Scientist: The target is a two-component system response regulator from Nocardioides, or possibly one domain of it: MRAPVLLVGYDAAGVRRTRDDFISGGLTNPVLACEDGHEAVAYVLGRAPYAERADHPLPVVLVTALRLPLGSAEEVLRVLRADAGLRRLPVVVTGGDPGDEEIAALHRHGATYLSGHVAARALLDVVRGLNLPWALERPESEG
The starting minibinder is: MSSKAKRRKHRIHIPVRGYDSLDAVYDEETKELIVVIRGRDGKEREYTVPAENIDHNEAVILAIEVFREVKAREQ

A model of the two together, with the target as the first chain:
Amino acid sequence: MRAPVLLVGYDAAGVRRTRDDFISGGLTNPVLACEDGHEAVAYVLGRAPYAERADHPLPVVLVTALRLPLGSAEEVLRVLRADAGLRRLPVVVTGGDPGDEEIAALHRHGATYLSGHVAARALLDVVRGLNLPWALERPESEG
Amino acid sequence: MSSKAKRRKHRIHIPVRGYDSLDAVYDEETKELIVVIRGRDGKEREYTVPAENIDHNEAVILAIEVFREVKAREQ
Repeated sequence: MRAPVLLVGYDAAGVRRTRDDFISGGLTNPVLACEDGHEAVAYVLGRAPYAERADHPLPVVLVTALRLPLGSAEEVLRVLRADAGLRRLPVVVTGGDPGDEEIAALHRHGATYLSGHVAARALLDVVRGLNLPWALERPESEG
Repeated sequence: MSSKAKRRKHRIHIPVRGYDSLDAVYDEETKELIVVIRGRDGKEREYTVPAENIDHNEAVILAIEVFREVKAREQ
């Protein structure tokens, strides 16, 4: 299974919109979703029900809303950055209208902040612009 | 209030591979994006780019563009 984009804190309509935007933008990575920060932590650490890595691969990027129903973006970040195998996983935090101190805290955890809801276009611009070794794939139909 | 009072917005931090950091901030008074690239060689490279009426996400993209130019020149 290709490495997914993991969305955290998106409702079903937002997940569908993001998938559609990715398809339109030429990305073929799976889009998976966690409802909240506690589920996201379980996913990235491989806790039940996510213990089978073949069925739940580590994401190429984790995109989380700043404000989560349970847990928080900062809690997810602390877990990732404390784990030697996960500490370099790219994290984008979106929306929530943070103040200066909130942004500073995200930066201390090595996250990139984007304002508003992440449309796939904005995420694509960030990923492509960073020249990082991420596995966002091209469309399969190339002329 | 003096014309030197600064209003800084769109604080940006991107942990780019091969460097210590890419950071930026927008100065509303001077209408400039200030980009700081910290290399593993211990050197800071500061660039100032004129930019009017940019939002946070536009500032992120512009900072990345500056970084790509610098990276290409360092080969």
Where do they meet?

Colleague: On the binder's first strand, His13 lies against the target's His107 and Gly110 and hydrogen-bonds through its backbone to Thr112, while Ile14 touches Thr112 and Leu130. The binder's second helix, from His56 to Ile64, covers the target's Tyr113 to Ser115, Asp125, Val126 and Gly129. All structures and outcomes here are model predictions, untested by experiment.

Scientist: Binder Lys71, on the second helix, only grazes target Asn131. Does Lys71Leu strengthen or weaken the complex?

Colleague: Neither, in the prediction. Leucine finds no lasting contact, so this position seems peripheral. The starting design stays.

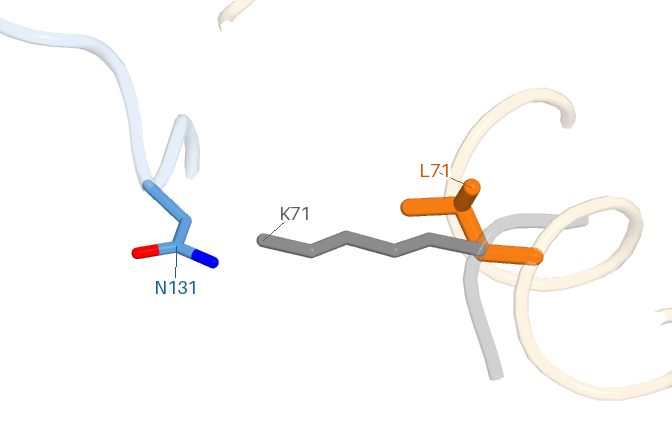
Lys71Leu near target Asn131, with the old side chain gray, the new one orange and target residues blue. These views use one predicted model apiece and draw its polar contacts as dashes; the text goes by what most predictions agree on, which may be fewer bonds.

Scientist: On the first strand, Ile12 brushes target His107, and Ile14 rests on Thr112 and Leu130. Would Ile12Ser/Ile14Tyr strengthen the grip?

Colleague: No, the predicted grip weakens, and the binder has no reliable placement. The strand may need its branched hydrophobic side chains, though either substitution could be responsible.

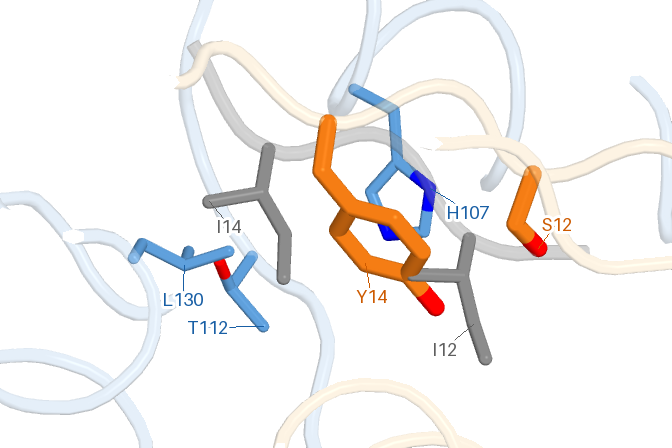
Ile12Ser/Ile14Tyr with target His107, Thr112 and Leu130.

Scientist: Loop residues Arg8 and Thr30 have no stable contact with the target. Is binding preserved in Arg8Tyr/Thr30Lys?

Colleague: Preserved and improved, as modelled, making this the best design so far. Neither new residue engages the target, and binder His56 leaves target Leu114, so the contacts don't explain the gain.

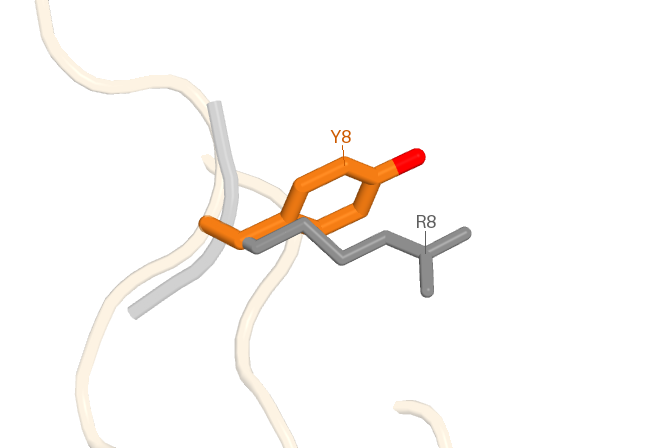
Arg8Tyr, with no target residue close enough to show.

Scientist: In that design, Lys6 on the first helix forms a salt bridge with target Asp100. Good or bad for binding: Lys6Asp?

Colleague: Bad, by prediction, and the placement becomes uncertain. Aspartate probably turns attraction to Asp100 into repulsion. We keep lysine.

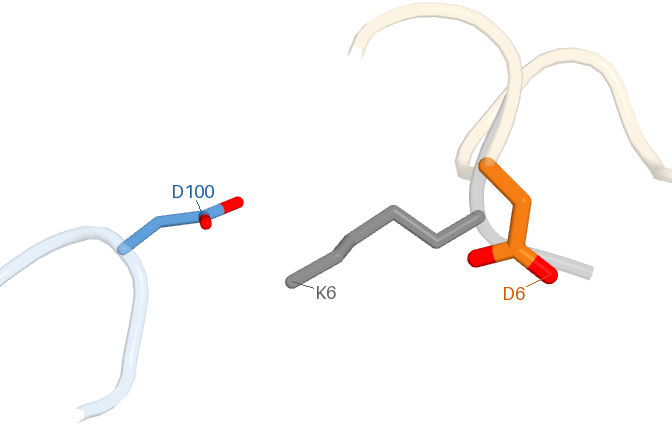
Lys6Asp with target Asp100.

Scientist: Ala5, on the first helix, has no steady contact, while strand residue Val16 touches target Leu130. Is binding enhanced by Ala5Phe/Val16Leu?

Colleague: Yes, predicted binding is greatly enhanced, and both substitutions carry forward. Leu16 still touches Leu130 and Phe5 stays unengaged, but the binder shifts. Its Arg11 now lies against target Tyr113 and hydrogen-bonds to the backbones of Pro98 and Ser115, while the bonds from His13 to Thr112 and His56 to Tyr113 disappear. The new alignment may explain the gain, but neither substitution can be credited alone.

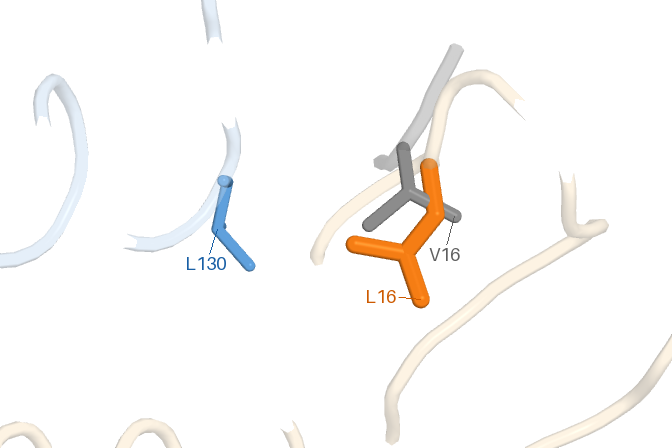
Val16Leu with target Leu130, the old binder overlaid on the new pose.

Scientist: Now His13 touches target Ile103, hydrogen-bonds to His107 and pairs backbones with Tyr113. Asn57, on the second helix, touches Val118 and bonds to Ala119's backbone. Does His13Ile/Asn57Asp strengthen or weaken the complex?

Colleague: It weakens the modelled complex sharply. Ile13 keeps the backbone pairing, and Asp57 still bonds to Ala119, but His107 loses its hydrogen bonds to binder positions 13 and 20. Isoleucine's nonpolar side chain is a plausible cause, though aspartate's charge may also cost something.

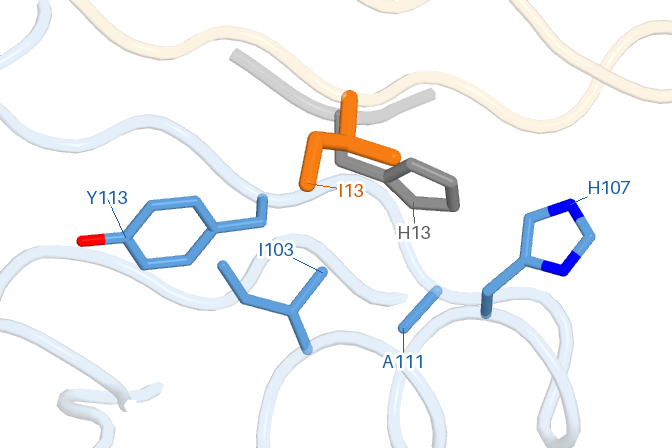
His13Ile with target Ile103, His107, Ala111 and Tyr113.

Scientist: Further along that helix, Ile64 sits against target Asp125 and Val126. Would Ile64Glu strengthen the grip?

Colleague: No, the computed grip is far weaker. The binder moves, leaving Glu64 just skimming target Arg2. A negative charge likely suits neither hydrophobic Val126 nor acidic Asp125.

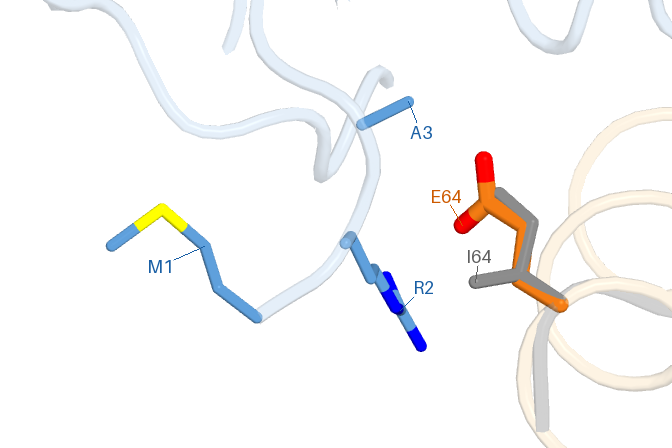
Ile64Glu with target Met1, Arg2 and Ala3, the old binder overlaid on the new pose.

Scientist: Loop residue Arg11 forms a salt bridge with target Asp100, touches Ile103 and Tyr113, and bonds to Pro98 and Ser115. Asp20, on the second strand, hydrogen-bonds to His107. Is binding preserved in Arg11Met/Asp20Gln?

Colleague: No, it's predicted to fall. Met11 merely leans on Asp100 and Ile103, Gln20 lets go, and the binder slides, regaining some of its starting contacts. Losing these polar anchors probably loosens the newer alignment.

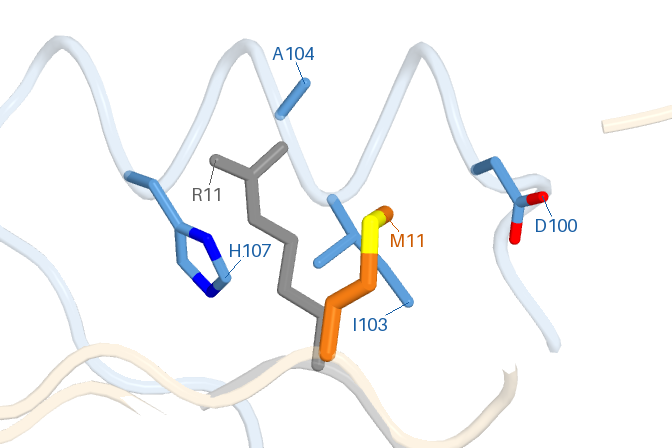
Arg11Met with target Asp100, Ile103, Ala104 and His107, the old binder overlaid on the new pose.

Scientist: Val25, on the second strand, doesn't engage the target. Good or bad for binding: Val25Gly?

Colleague: Good, the predictions say, and it becomes the best design so far. Gly25 makes no contact either, but Arg11 trades target Pro98 and Tyr113 for a salt bridge with Asp97. The effect looks indirect, and its route is unclear.

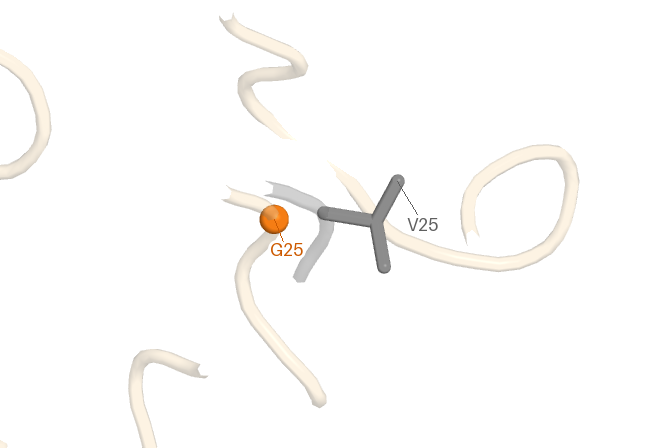
Val25Gly, with no target residue near enough to draw.

Scientist: In this design Leu16 has no steady contact, and Val60, on the second helix, meets target Ala122. Is binding enhanced by Leu16Thr/Val60Ile?

Colleague: No, modelled binding is diminished. Ile60 additionally reaches target Leu114, but binder His56 loses Val118, and Thr16 remains unengaged. Extra bulk might displace the helix, or Leu16 might support the binder's fold.

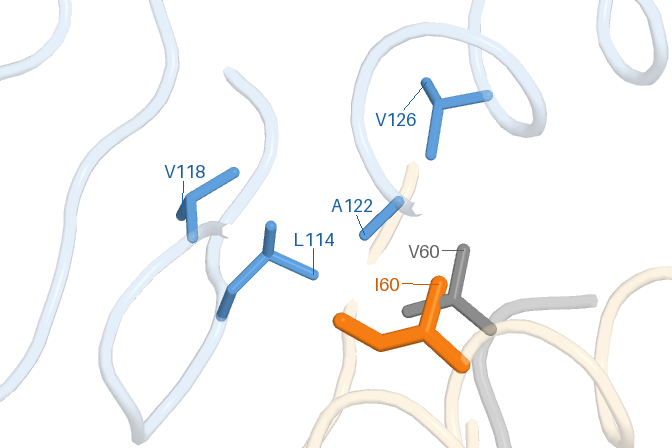
Val60Ile with target Leu114, Val118, Ala122 and Val126.

Scientist: Ile64 still rests on Asp125 and Val126, while its helix neighbour Phe67 holds no target contact. Does Ile64Leu/Phe67His strengthen or weaken the complex?

Colleague: It's predicted to weaken it greatly. Leu64 keeps the same partners and His67 gains none, yet binder His13 loses target Ile103, and Asp20 loses His107. The local contacts don't explain this; either substitution might disturb the binder's own packing.

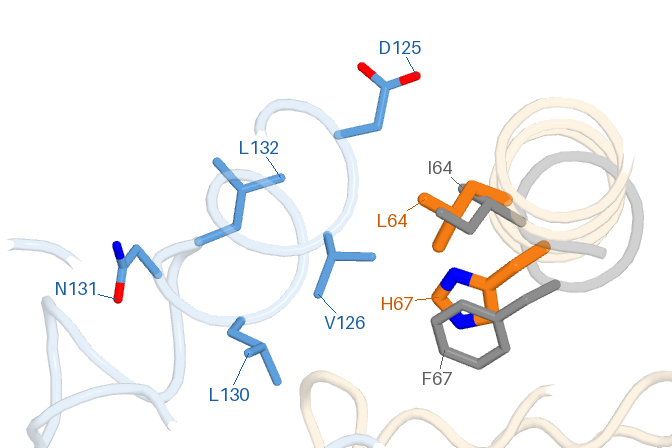
Ile64Leu/Phe67His with target Asp125, Val126 and Leu130 to Leu132.

Scientist: With Val60 on target Ala122 and Ile64 on Asp125 and Val126, would Val60Ala/Ile64Val strengthen the grip?

Colleague: No, predicted binding stays roughly where it was, so the best design so far stands. Ala60 only brushes Leu114 and Ala122, while Val64 keeps its partners and adds Leu130. Binder Arg11 switches from Asp97 to Asp100. Smaller hydrophobic residues seem tolerable here, at least together.

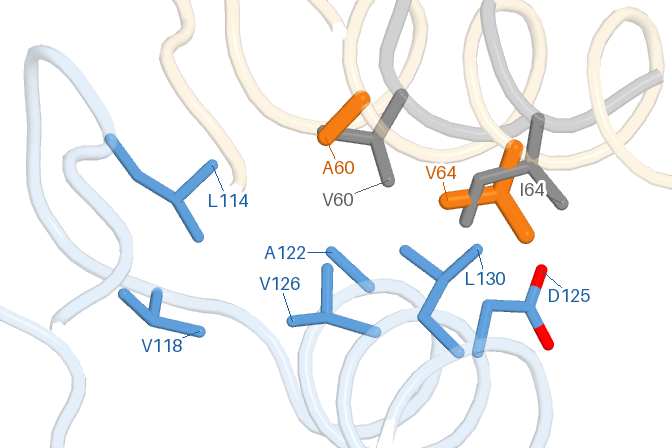
Val60Ala/Ile64Val with target Leu114, Ala122, Asp125, Val126 and Leu130.

Scientist: His13 still engages target Ile103, His107 and Tyr113, and Leu16 has no lasting partner. Is binding preserved in His13Glu/Leu16Tyr?

Colleague: No, it's expected to drop steeply, with no dependable pose. Glutamate may fit poorly against hydrophobic Ile103, lacking histidine's ring, although the bulkier Tyr16 could contribute.

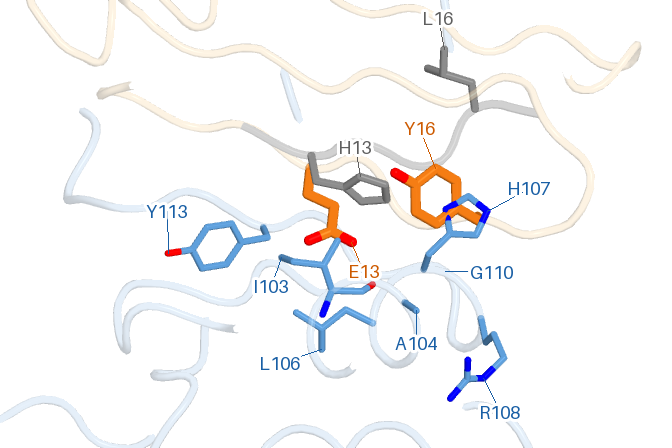
His13Glu/Leu16Tyr overlaid on the earlier pose, with target Ile103, His107 and Tyr113.

Scientist: Arg11 pairs with target Asp97 and bonds through its backbone to Ser115. Asn57 touches Val118 and Ala122 and bonds to Ala119. Good or bad for binding: Arg11Leu/Asn57Val?

Colleague: Very bad, as computed. Leu11 keeps backbone pairing with Ser115 but cannot form the salt bridge, and Val57 only grazes Ala119 and Arg121. Binder His56 also loses its bond to Gly116. Hydrophobic side chains apparently cannot stand in for this pair of polar ones.

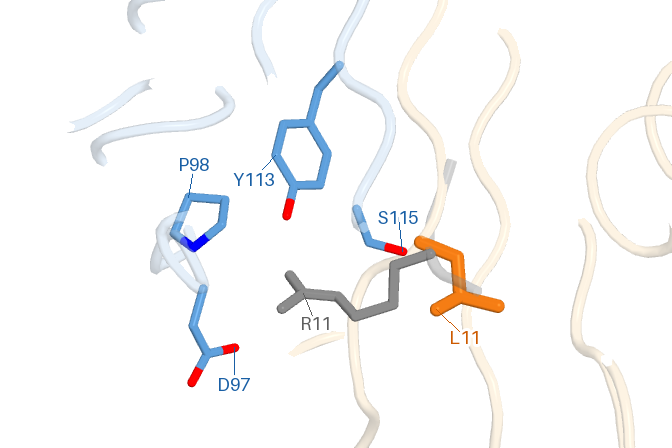
Arg11Leu with target Asp97, Pro98, Tyr113 and Ser115.

Scientist: Arg11 holds Asp97 and Ser115, and Asp20 holds His107. Is binding enhanced by Arg11Gln/Asp20Ser?

Colleague: No, it's much diminished in the prediction. Gln11 just brushes target Asp100, Ile103 and His107, Ser20 detaches, and binder His13 loses its bond to His107. A new salt bridge from binder Arg68 to target Asp125 doesn't compensate. Polarity without charge seems insufficient for this pair.

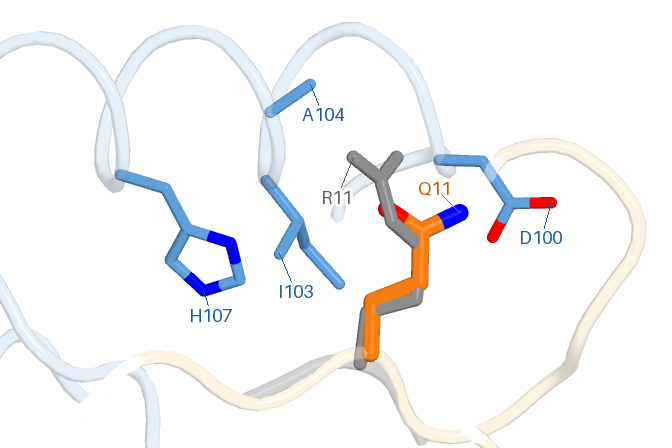
Arg11Gln with target Asp100, Ile103, Ala104 and His107, the old binder overlaid on the new pose.

Scientist: Again Arg11 is on Asp97 and Ser115, and Leu16 is unengaged. Does Arg11Phe/Leu16Phe strengthen or weaken the complex?

Colleague: It weakens the predicted complex severely, leaving the placement uncertain. Phenylalanine offers the acidic patch no countercharge, which plausibly matters, though a ring at 16 may also interfere.

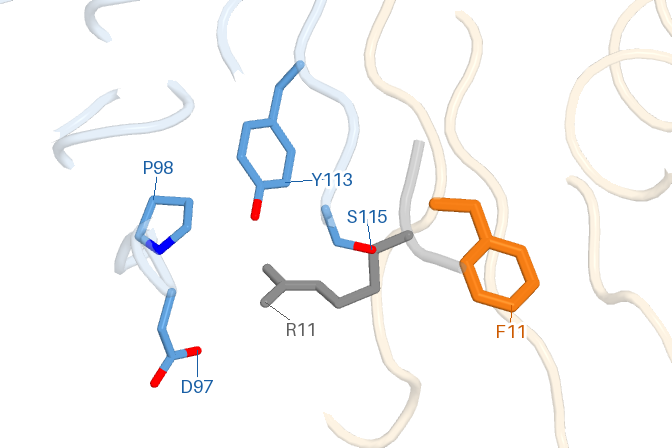
Arg11Phe overlaid on the earlier pose, with target Asp97, Pro98, Tyr113 and Ser115.

Scientist: Which design is best overall?

Colleague: The one carrying Ala5Phe/Arg8Tyr/Val16Leu/Val25Gly/Thr30Lys: MSSKFKRYKHRIHIPLRGYDSLDAGYDEEKKELIVVIRGRDGKEREYTVPAENIDHNEAVILAIEVFREVKAREQ
Its predicted binding is far better than the starting design's, with a confidently modelled interface. None of the substituted residues steadily touches the target, so they probably help by repositioning others.

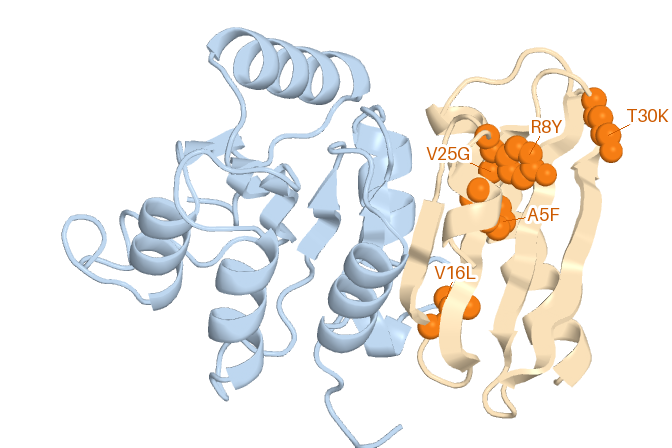
The final complex, target pale blue and binder pale orange, with side chains that differ from the start as orange spheres.

Scientist: So what does this target want from a binder?

Colleague: The predictions favor a strand and a helix flanking the target's Tyr113 to Ser115. On the strand side, they favor arginine at binder position 11 for Asp97 or Asp100, isoleucine at 12 against Leu114, histidine at 13 against Ile103 and His107, and aspartate at 20 for His107, with backbone pairing to Tyr113 and Ser115. Binder Pro15 covers Gly110 and Ala111, and Arg17 rests on Trp134.

On the helix, they favor His56 and Asn57 bonding to the backbones of target Gly116 and Ala119, and compact hydrophobic residues at 60 and 64 against Ala122 and Val126. They disfavor acidic residues at 6 and 64. Variants replacing Arg11, His13, Leu16, Asp20 or Asn57 also fare worse, but those substitutions always come in pairs, so each residue's share remains an inference.